Interviewer: The target is a NUDIX domain-containing protein from an Actinomycetes bacterium: MPSYYRDQDAPLPNRPRNVGVCFIVEIDGGVLIDTREDDGSQAFTGGTLEEGESVHEALARELSEETGLEIGDMTLLGVFSDPSRLVAYRDGAVHRLLSLAFVVTPKPGTRPRASDESLELRIVSRAELRDLAFWPAHRPIRDAYLAFDGDVFVA

The starting minibinder is: MSRREELLEEARYHLEQAERYADSDPLQAIVYFALLLDALREAKSNSPEAREIKRRGVKVAERVLTPSQAESAERAFDAFLGDDDDQ

Structure prediction before any mutation:
């Protein structure tokens, strides 16, 4: 699904906002990055909160499904709710995306594996992360992570 | 009911949920806190009600976030309130 951030050509939202979670997984001295099948852009892993789940359940499920990893430690990076962050779906639905982004250290002893929905998981350095062609809705999250000094970032 | 009034009611609901969960389930409280922030951003109100919601929201942030994170949240609340002249 295409996404948009501060894009004058973006479609207008026509559905209620989605609430999602985003994982910045720190592993082996780098950050885990997913290569998106649809356009080859790079993104953090994550997903949407589902009805009937606690936040902890959703975080654990999404991380496991996307990467096969288990949560060790986790810190909130920030809340990302800029109204220009949009995701467009094939059925014509366009949602604003409210994201809670977490910096996650996985439990020791597990290795990431790509899910059926991902082309490739890579571990990239912070320097590489700055230059990646990022999925637009995740660009402000990447920028906040690179500037991160322990503050909650609200964008 | 106006859109602003609807947003303030939404913000109050999320604030109450965040307060309810702050000690027992801090991650759940953080989700409600995020929804609270988002509703206030859209409302752009500086009414007595909006200021009370902000005051209580800052107290929740202090309970569930680190001190520096709570300061960042307070700055966000301040940025989301409307003009001081709206009273």
């Amino acid at each position: 699904m295409p996404s948009y951030y501060r894009d004058q050509d973006a479609p207008l939202p026509n559905r209620p906002r989605n609430v999602g979670v985003c994982f910045i997984v720190e592993i082996d001295g780098g950050v885990l990055i997913d290569t998106r099948e649809d356009d080859g852009s790079q993104a953090f892993t994550g997903g949407t909160l589902e009805e009937g789940e606690s936040v902890h359940e959703a975080l654990a499920r999404e991380l496991s499904e996307e990467t096969g990893l288990e949560i060790g430690d986790m810190t909130l990076l920030g809340v990302f709710s800029d109204p220009s962050r949009l995701v467009a779906y094939r059925d014509g639905a366009v949602h604003r995306l409210l994201s809670l982004a977490f910096v996650v250290t996985p439990k020791p002893g597990t290795r990431p594996r790509a899910s059926d929905e991902s082309l490739e998981l890579r571990i990239v350095s912070r320097a590489e992360l700055r230059d990646l062609a990022f999925w637009p809705a995740h660009r402000p999250i990447r920028d906040a992570y690179l500037a991160f000094d322990g503050d909650v970032f609200v964008a | 009911m106006s859109r602003r009034e609807e947003l303030l009611e939404e913000a109050r609901y999320h604030l109450e949920q965040a307060e309810r969960y702050a000690d027992s389930d801090p991650l759940q409280a953080i989700v409600y806190f995020a929804l609270l922030l988002d509703a206030l951003r859209e409302a752009k109100s500086n009414s007595p009600e909006a200021r009370e919601i902000k005051r209580r929201g800052v107290k929740v942030a202090e309970r569930v976030l680190t001190p520096s994170q709570a300061e960042s949240a307070e700055r966000a609340f301040d940025a989301f309130l409307g003009d001081d002249d709206d009273q």

Designer: Every structure and binding outcome here is a computer prediction, not a measurement.

Interviewer: The first design changes binder leucine 35, which rests on target Leu98, to isoleucine. Does it gain or lose predicted affinity?

Designer: It gains predicted affinity and becomes the current lead. From helix 2, Ile35 meets target Val19 instead, so its earlier branching may suit that hydrophobic spot.

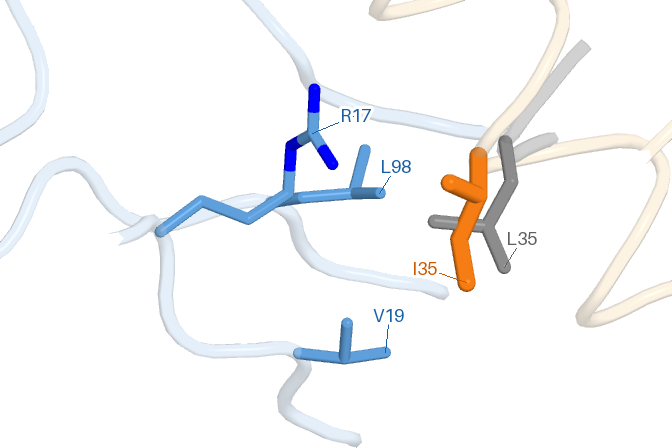
Leucine 35 to isoleucine, with the old side chain gray, the new one orange, and target Arg17, Val19 and Leu98 blue. Dashes in these pictures mark polar contacts in a single prediction; the discussion ignores those that don't recur across predictions.

Interviewer: Binder Leu27, also on helix 2, nestles among target Val55, His56, Leu59, Met74 and Phe102. Is weaker binding predicted for leucine 27 to phenylalanine?

Designer: Yes, weaker binding is predicted. The ring loses target His56 and Leu59 while keeping the others, suggesting that shape matters here as well as hydrophobicity.

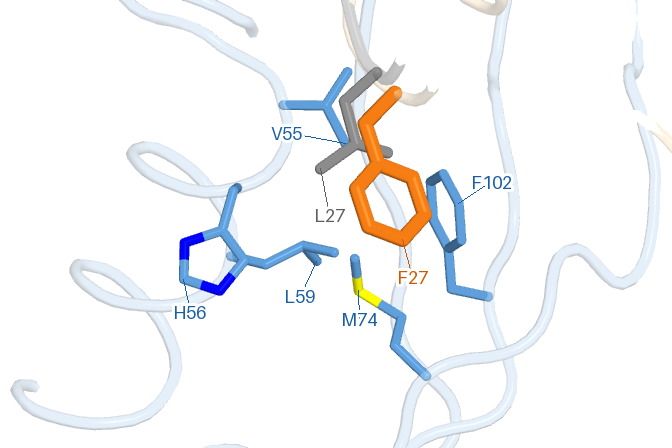
Leucine 27 to phenylalanine, beside target Val55, His56, Leu59, Met74 and Phe102.

Interviewer: On helix 4, binder Ser72 lies against target Phe153. What consequence does serine 72 to asparagine have?

Designer: Essentially none for predicted binding, so serine stays. Asparagine also touches target Phe153, and new contacts elsewhere, including a hydrogen bond from binder Thr66 to target Asp151, bring no evident benefit.

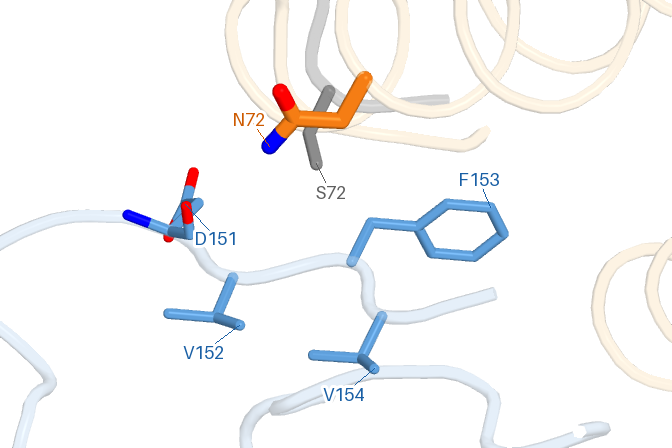
Serine 72 to asparagine, near target Asp151, Val152, Phe153 and Val154.

Interviewer: Back at binder Leu27, in the target patch around Val55 and Met74, does leucine 27 to glycine leave modelled binding unchanged?

Designer: No, computed binding drops sharply. Glycine only grazes target Val55, and having no side chain probably leaves the hydrophobic patch unfilled. It may also loosen the helix.

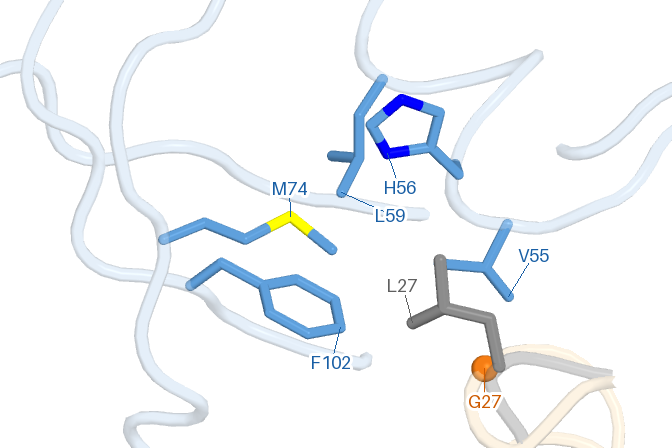
Leucine 27 to glycine, with target Val55, His56, Leu59, Met74 and Phe102.

Interviewer: At that same patch, does leucine 27 to arginine gain or lose computed affinity?

Designer: It loses a great deal of predicted affinity. Arginine retains only target Met74, although binder Gln28 gains a hydrogen bond to the backbone of target Val55. A long, charged side chain seems poorly suited to this mostly nonpolar surface.

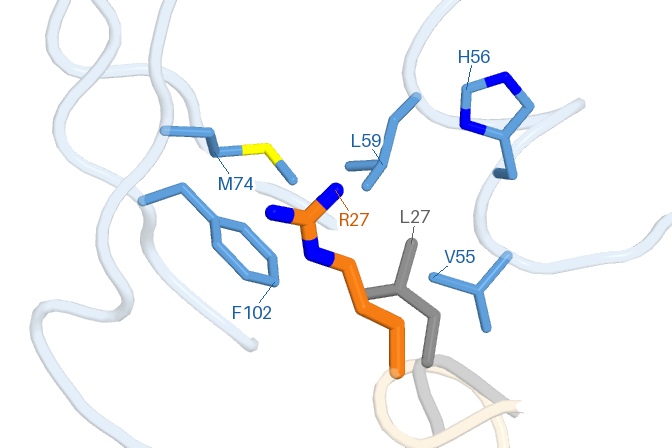
Leucine 27 to arginine, alongside target Val55, His56, Leu59, Met74 and Phe102.

Interviewer: Binder Ala34, on helix 2, sits against target Val79 and Leu100. Is the alanine 34 to threonine design expected to bind less well than the current lead?

Designer: Yes, weaker binding is expected. Threonine keeps both partners and adds target Leu98, with further contacts appearing elsewhere, so the contacts don't explain it. Perhaps its hydroxyl is costly to bury, or its branching strains the helix.

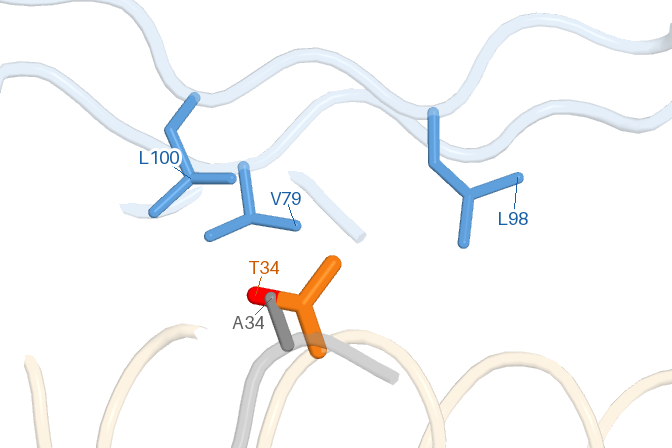
Alanine 34 to threonine, facing target Val79, Leu98 and Leu100.

Interviewer: Binder Ala73, on helix 4, has no stable contact with the target. What follows from alanine 73 to glycine?

Designer: Modelled binding becomes weaker. Glycine merely brushes target Phe153, and its flexibility may make the helix less stable.

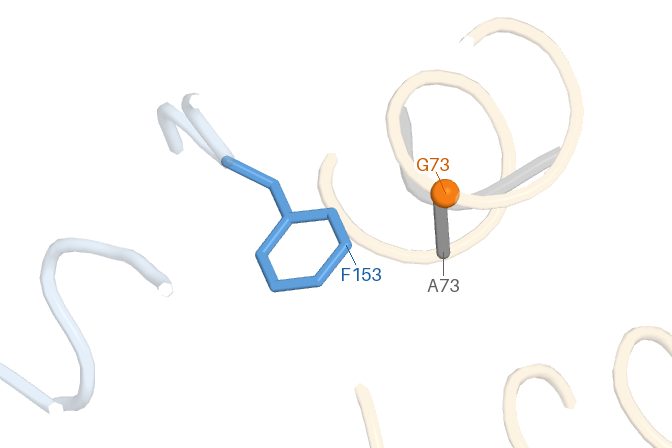
Alanine 73 to glycine, near target Phe153.

Interviewer: Binder Glu42, on helix 2, forms a salt bridge with target Arg96. Does glutamate 42 to methionine leave computed binding unchanged?

Designer: No, predicted binding goes up, and this design becomes the current lead, retaining Ile35. Methionine lies against target Pro83 and Arg96. Nonpolar contact with the proline ring and the arginine's stem may be worth more than that salt bridge.

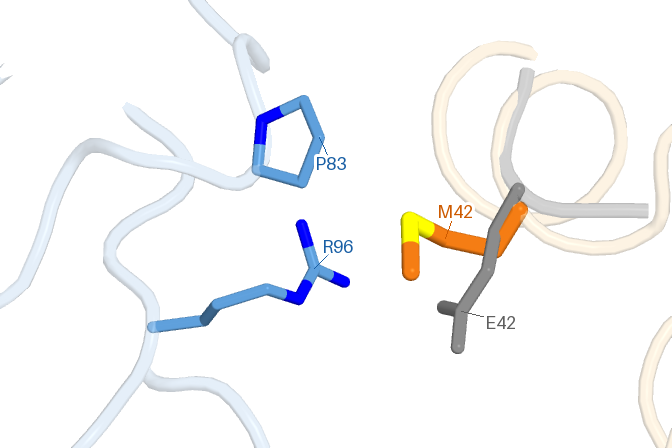
Glutamate 42 to methionine, beside target Pro83 and Arg96.

Interviewer: A turn away, binder Asp38 makes salt bridges with target Arg17 and Arg96 and touches Ser81 and Leu98. Tell me whether aspartate 38 to glutamate gains or loses modelled affinity.

Designer: It is predicted to lose affinity. Both salt bridges survive, but its contacts with target Ser81 and Leu98 go. Among other shifts, binder Leu27 loses target Leu59 and Met74, and binder Ala34 loses target Leu100. The extra length may nudge the helix out of position.

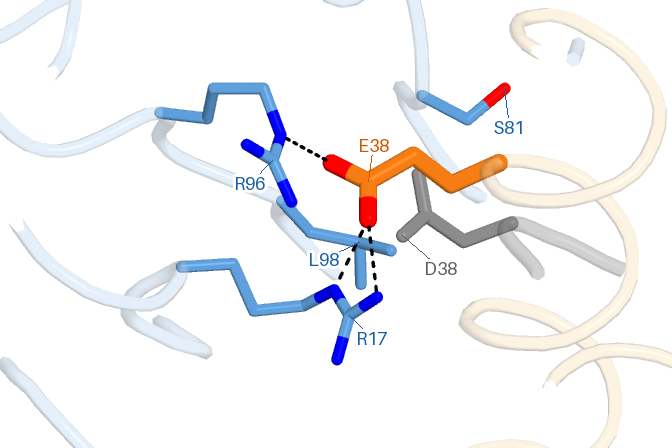
Aspartate 38 to glutamate, with target Arg17, Ser81, Arg96 and Leu98.

Interviewer: Binder Ser68, on helix 4, hydrogen-bonds to the backbone of target Asp151. Is weaker binding predicted for serine 68 to glycine?

Designer: No, comparable binding is predicted, and serine stays. Glycine hardly reaches target Asp151, which suggests the hydrogen bond contributes little.

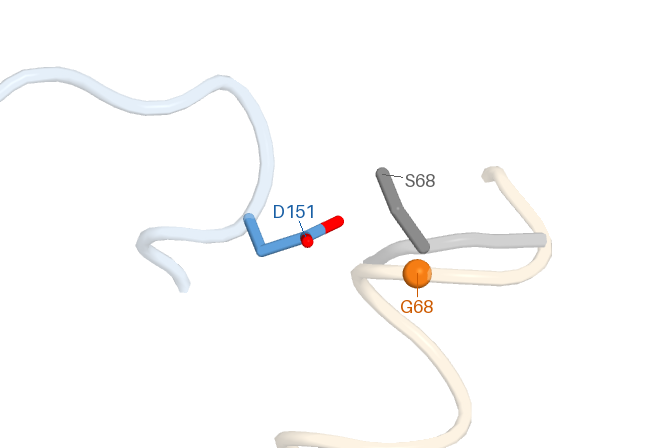
Serine 68 to glycine, next to target Asp151.

Interviewer: Binder Arg63, on helix 3, makes no lasting target contact. What does arginine 63 to lysine do to predicted binding?

Designer: Computed binding is about the same, and the replacement is not kept. Lysine preserves the charge and likewise finds no partner on the target.

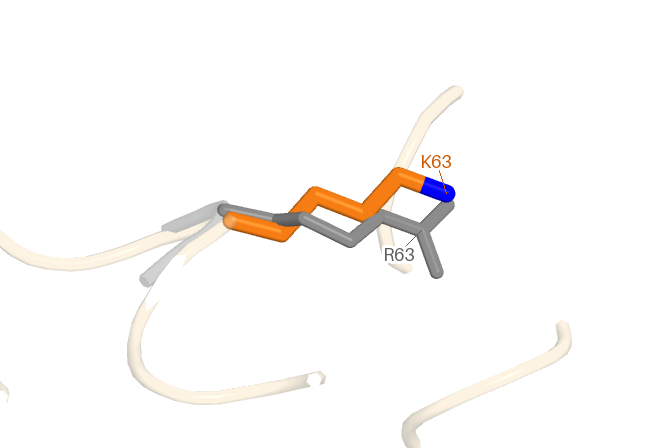
Arginine 63 to lysine, with no target residue close enough to draw.

Interviewer: Its binder neighbour Glu62 also lacks a steady target partner. Does glutamate 62 to lysine leave modelled binding unchanged?

Designer: Yes, essentially unchanged in the prediction, so the current lead stands. Lysine doesn't engage the target either, probably explaining why the charge reversal is tolerated.

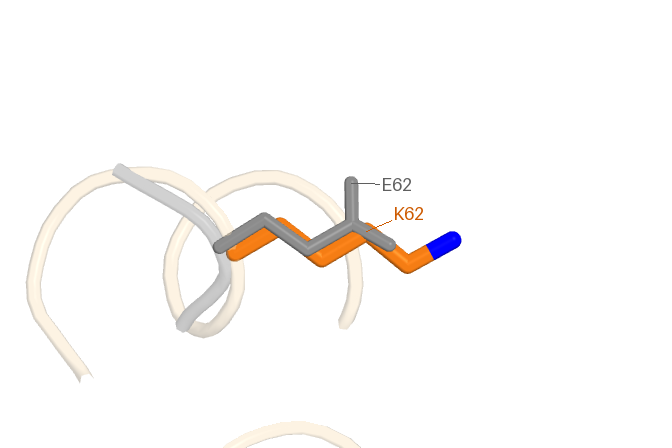
Glutamate 62 to lysine, with no target residue within drawing range.

Interviewer: Binder Leu36 is on helix 2 but has no consistent target contact. Does leucine 36 to methionine gain or lose computed affinity?

Designer: Neither; predicted affinity is similar, and leucine stays. Methionine also remains out of the interface, where one nonpolar side chain can apparently stand in for another.

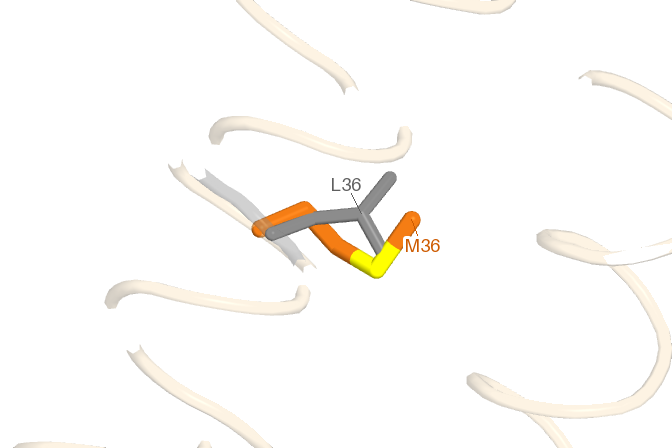
Leucine 36 to methionine, with no target residue near enough to show.

Interviewer: Binder Phe80, on helix 4, only skims target Ser81 and Ala155. Is the phenylalanine 80 to leucine design expected to bind less well?

Designer: Yes, weaker binding is expected. Leucine holds no target contact, and binder Leu27 loses target Met74. The ring may support the binder's own packing, though that is only an inference.

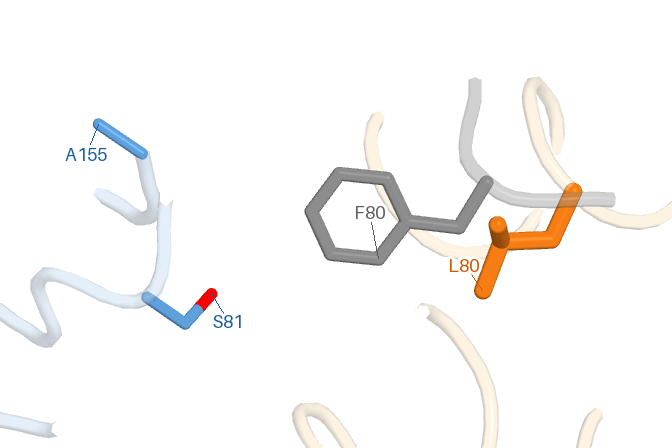
Phenylalanine 80 to leucine, near target Ser81 and Ala155.

Interviewer: Binder Arg3, on helix 1, has no regular contact with the target. What consequence does arginine 3 to glutamate have?

Designer: None to speak of for modelled binding, so arginine remains. Glutamate is also clear of the interface, where its charge presumably matters little.

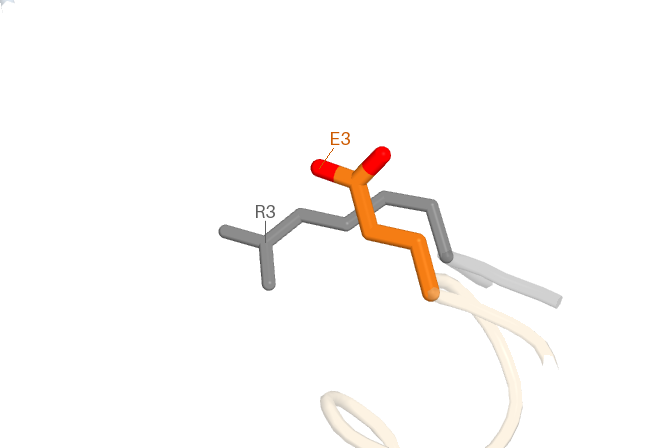
Arginine 3 to glutamate, with no target residue close enough to appear.

Interviewer: Binder Arg41, on helix 2, hydrogen-bonds to target Ser81 and lies along Ser81, Asp82 and Pro83. Does arginine 41 to glutamate leave computed binding unchanged?

Designer: No, predicted binding goes down. Glutamate keeps the hydrogen bond but loses the packing along that loop. It is shorter, and its negative charge may be repelled by target Asp82.

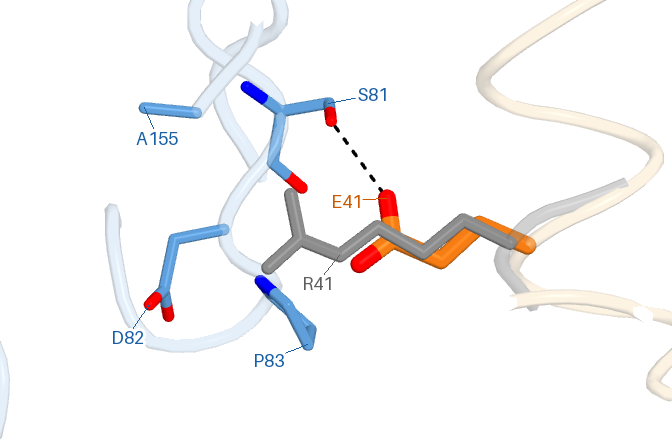
Arginine 41 to glutamate, with target Ser81, Asp82, Pro83 and Ala155.

Interviewer: Which design comes out best overall?

Designer: The one combining leucine 35 to isoleucine with glutamate 42 to methionine. Its predicted binding is far better than the starting design's, and its interface is modelled with confidence.

Its sequence is: MSRREELLEEARYHLEQAERYADSDPLQAIVYFAILLDALRMAKSNSPEAREIKRRGVKVAERVLTPSQAESAERAFDAFLGDDDDQ

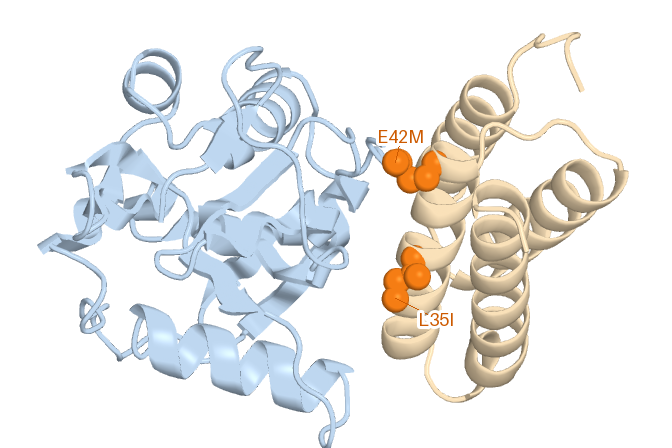
The final complex, with the target pale blue, the binder pale orange, and the side chains that differ from the start as orange spheres.

Interviewer: What does this target want from a binder?

Designer: The predictions favor an interface carried by binder helix 2, with closely fitted nonpolar side chains. That means leucine at 27 for the target patch around Val55, Met74 and Phe102, a small alanine at 34 against target Val79 and Leu100, isoleucine at 35 by target Val19, and methionine at 42 against target Pro83 and Arg96.

Among charged residues, they favor a short aspartate at binder position 38, bridging target Arg17 and Arg96, and arginine at 41 along the target loop from Ser81 to Pro83. Binder helix 4 meets target Asp151 to Phe153. It tolerates the replacements tried at 68 and 72, but Ala73 and Phe80 are worth keeping, possibly as structural support.

Above all, the predictions argue against glycine or arginine at binder position 27. They also disfavor phenylalanine there, threonine at 34, and glutamate at 38 or 41.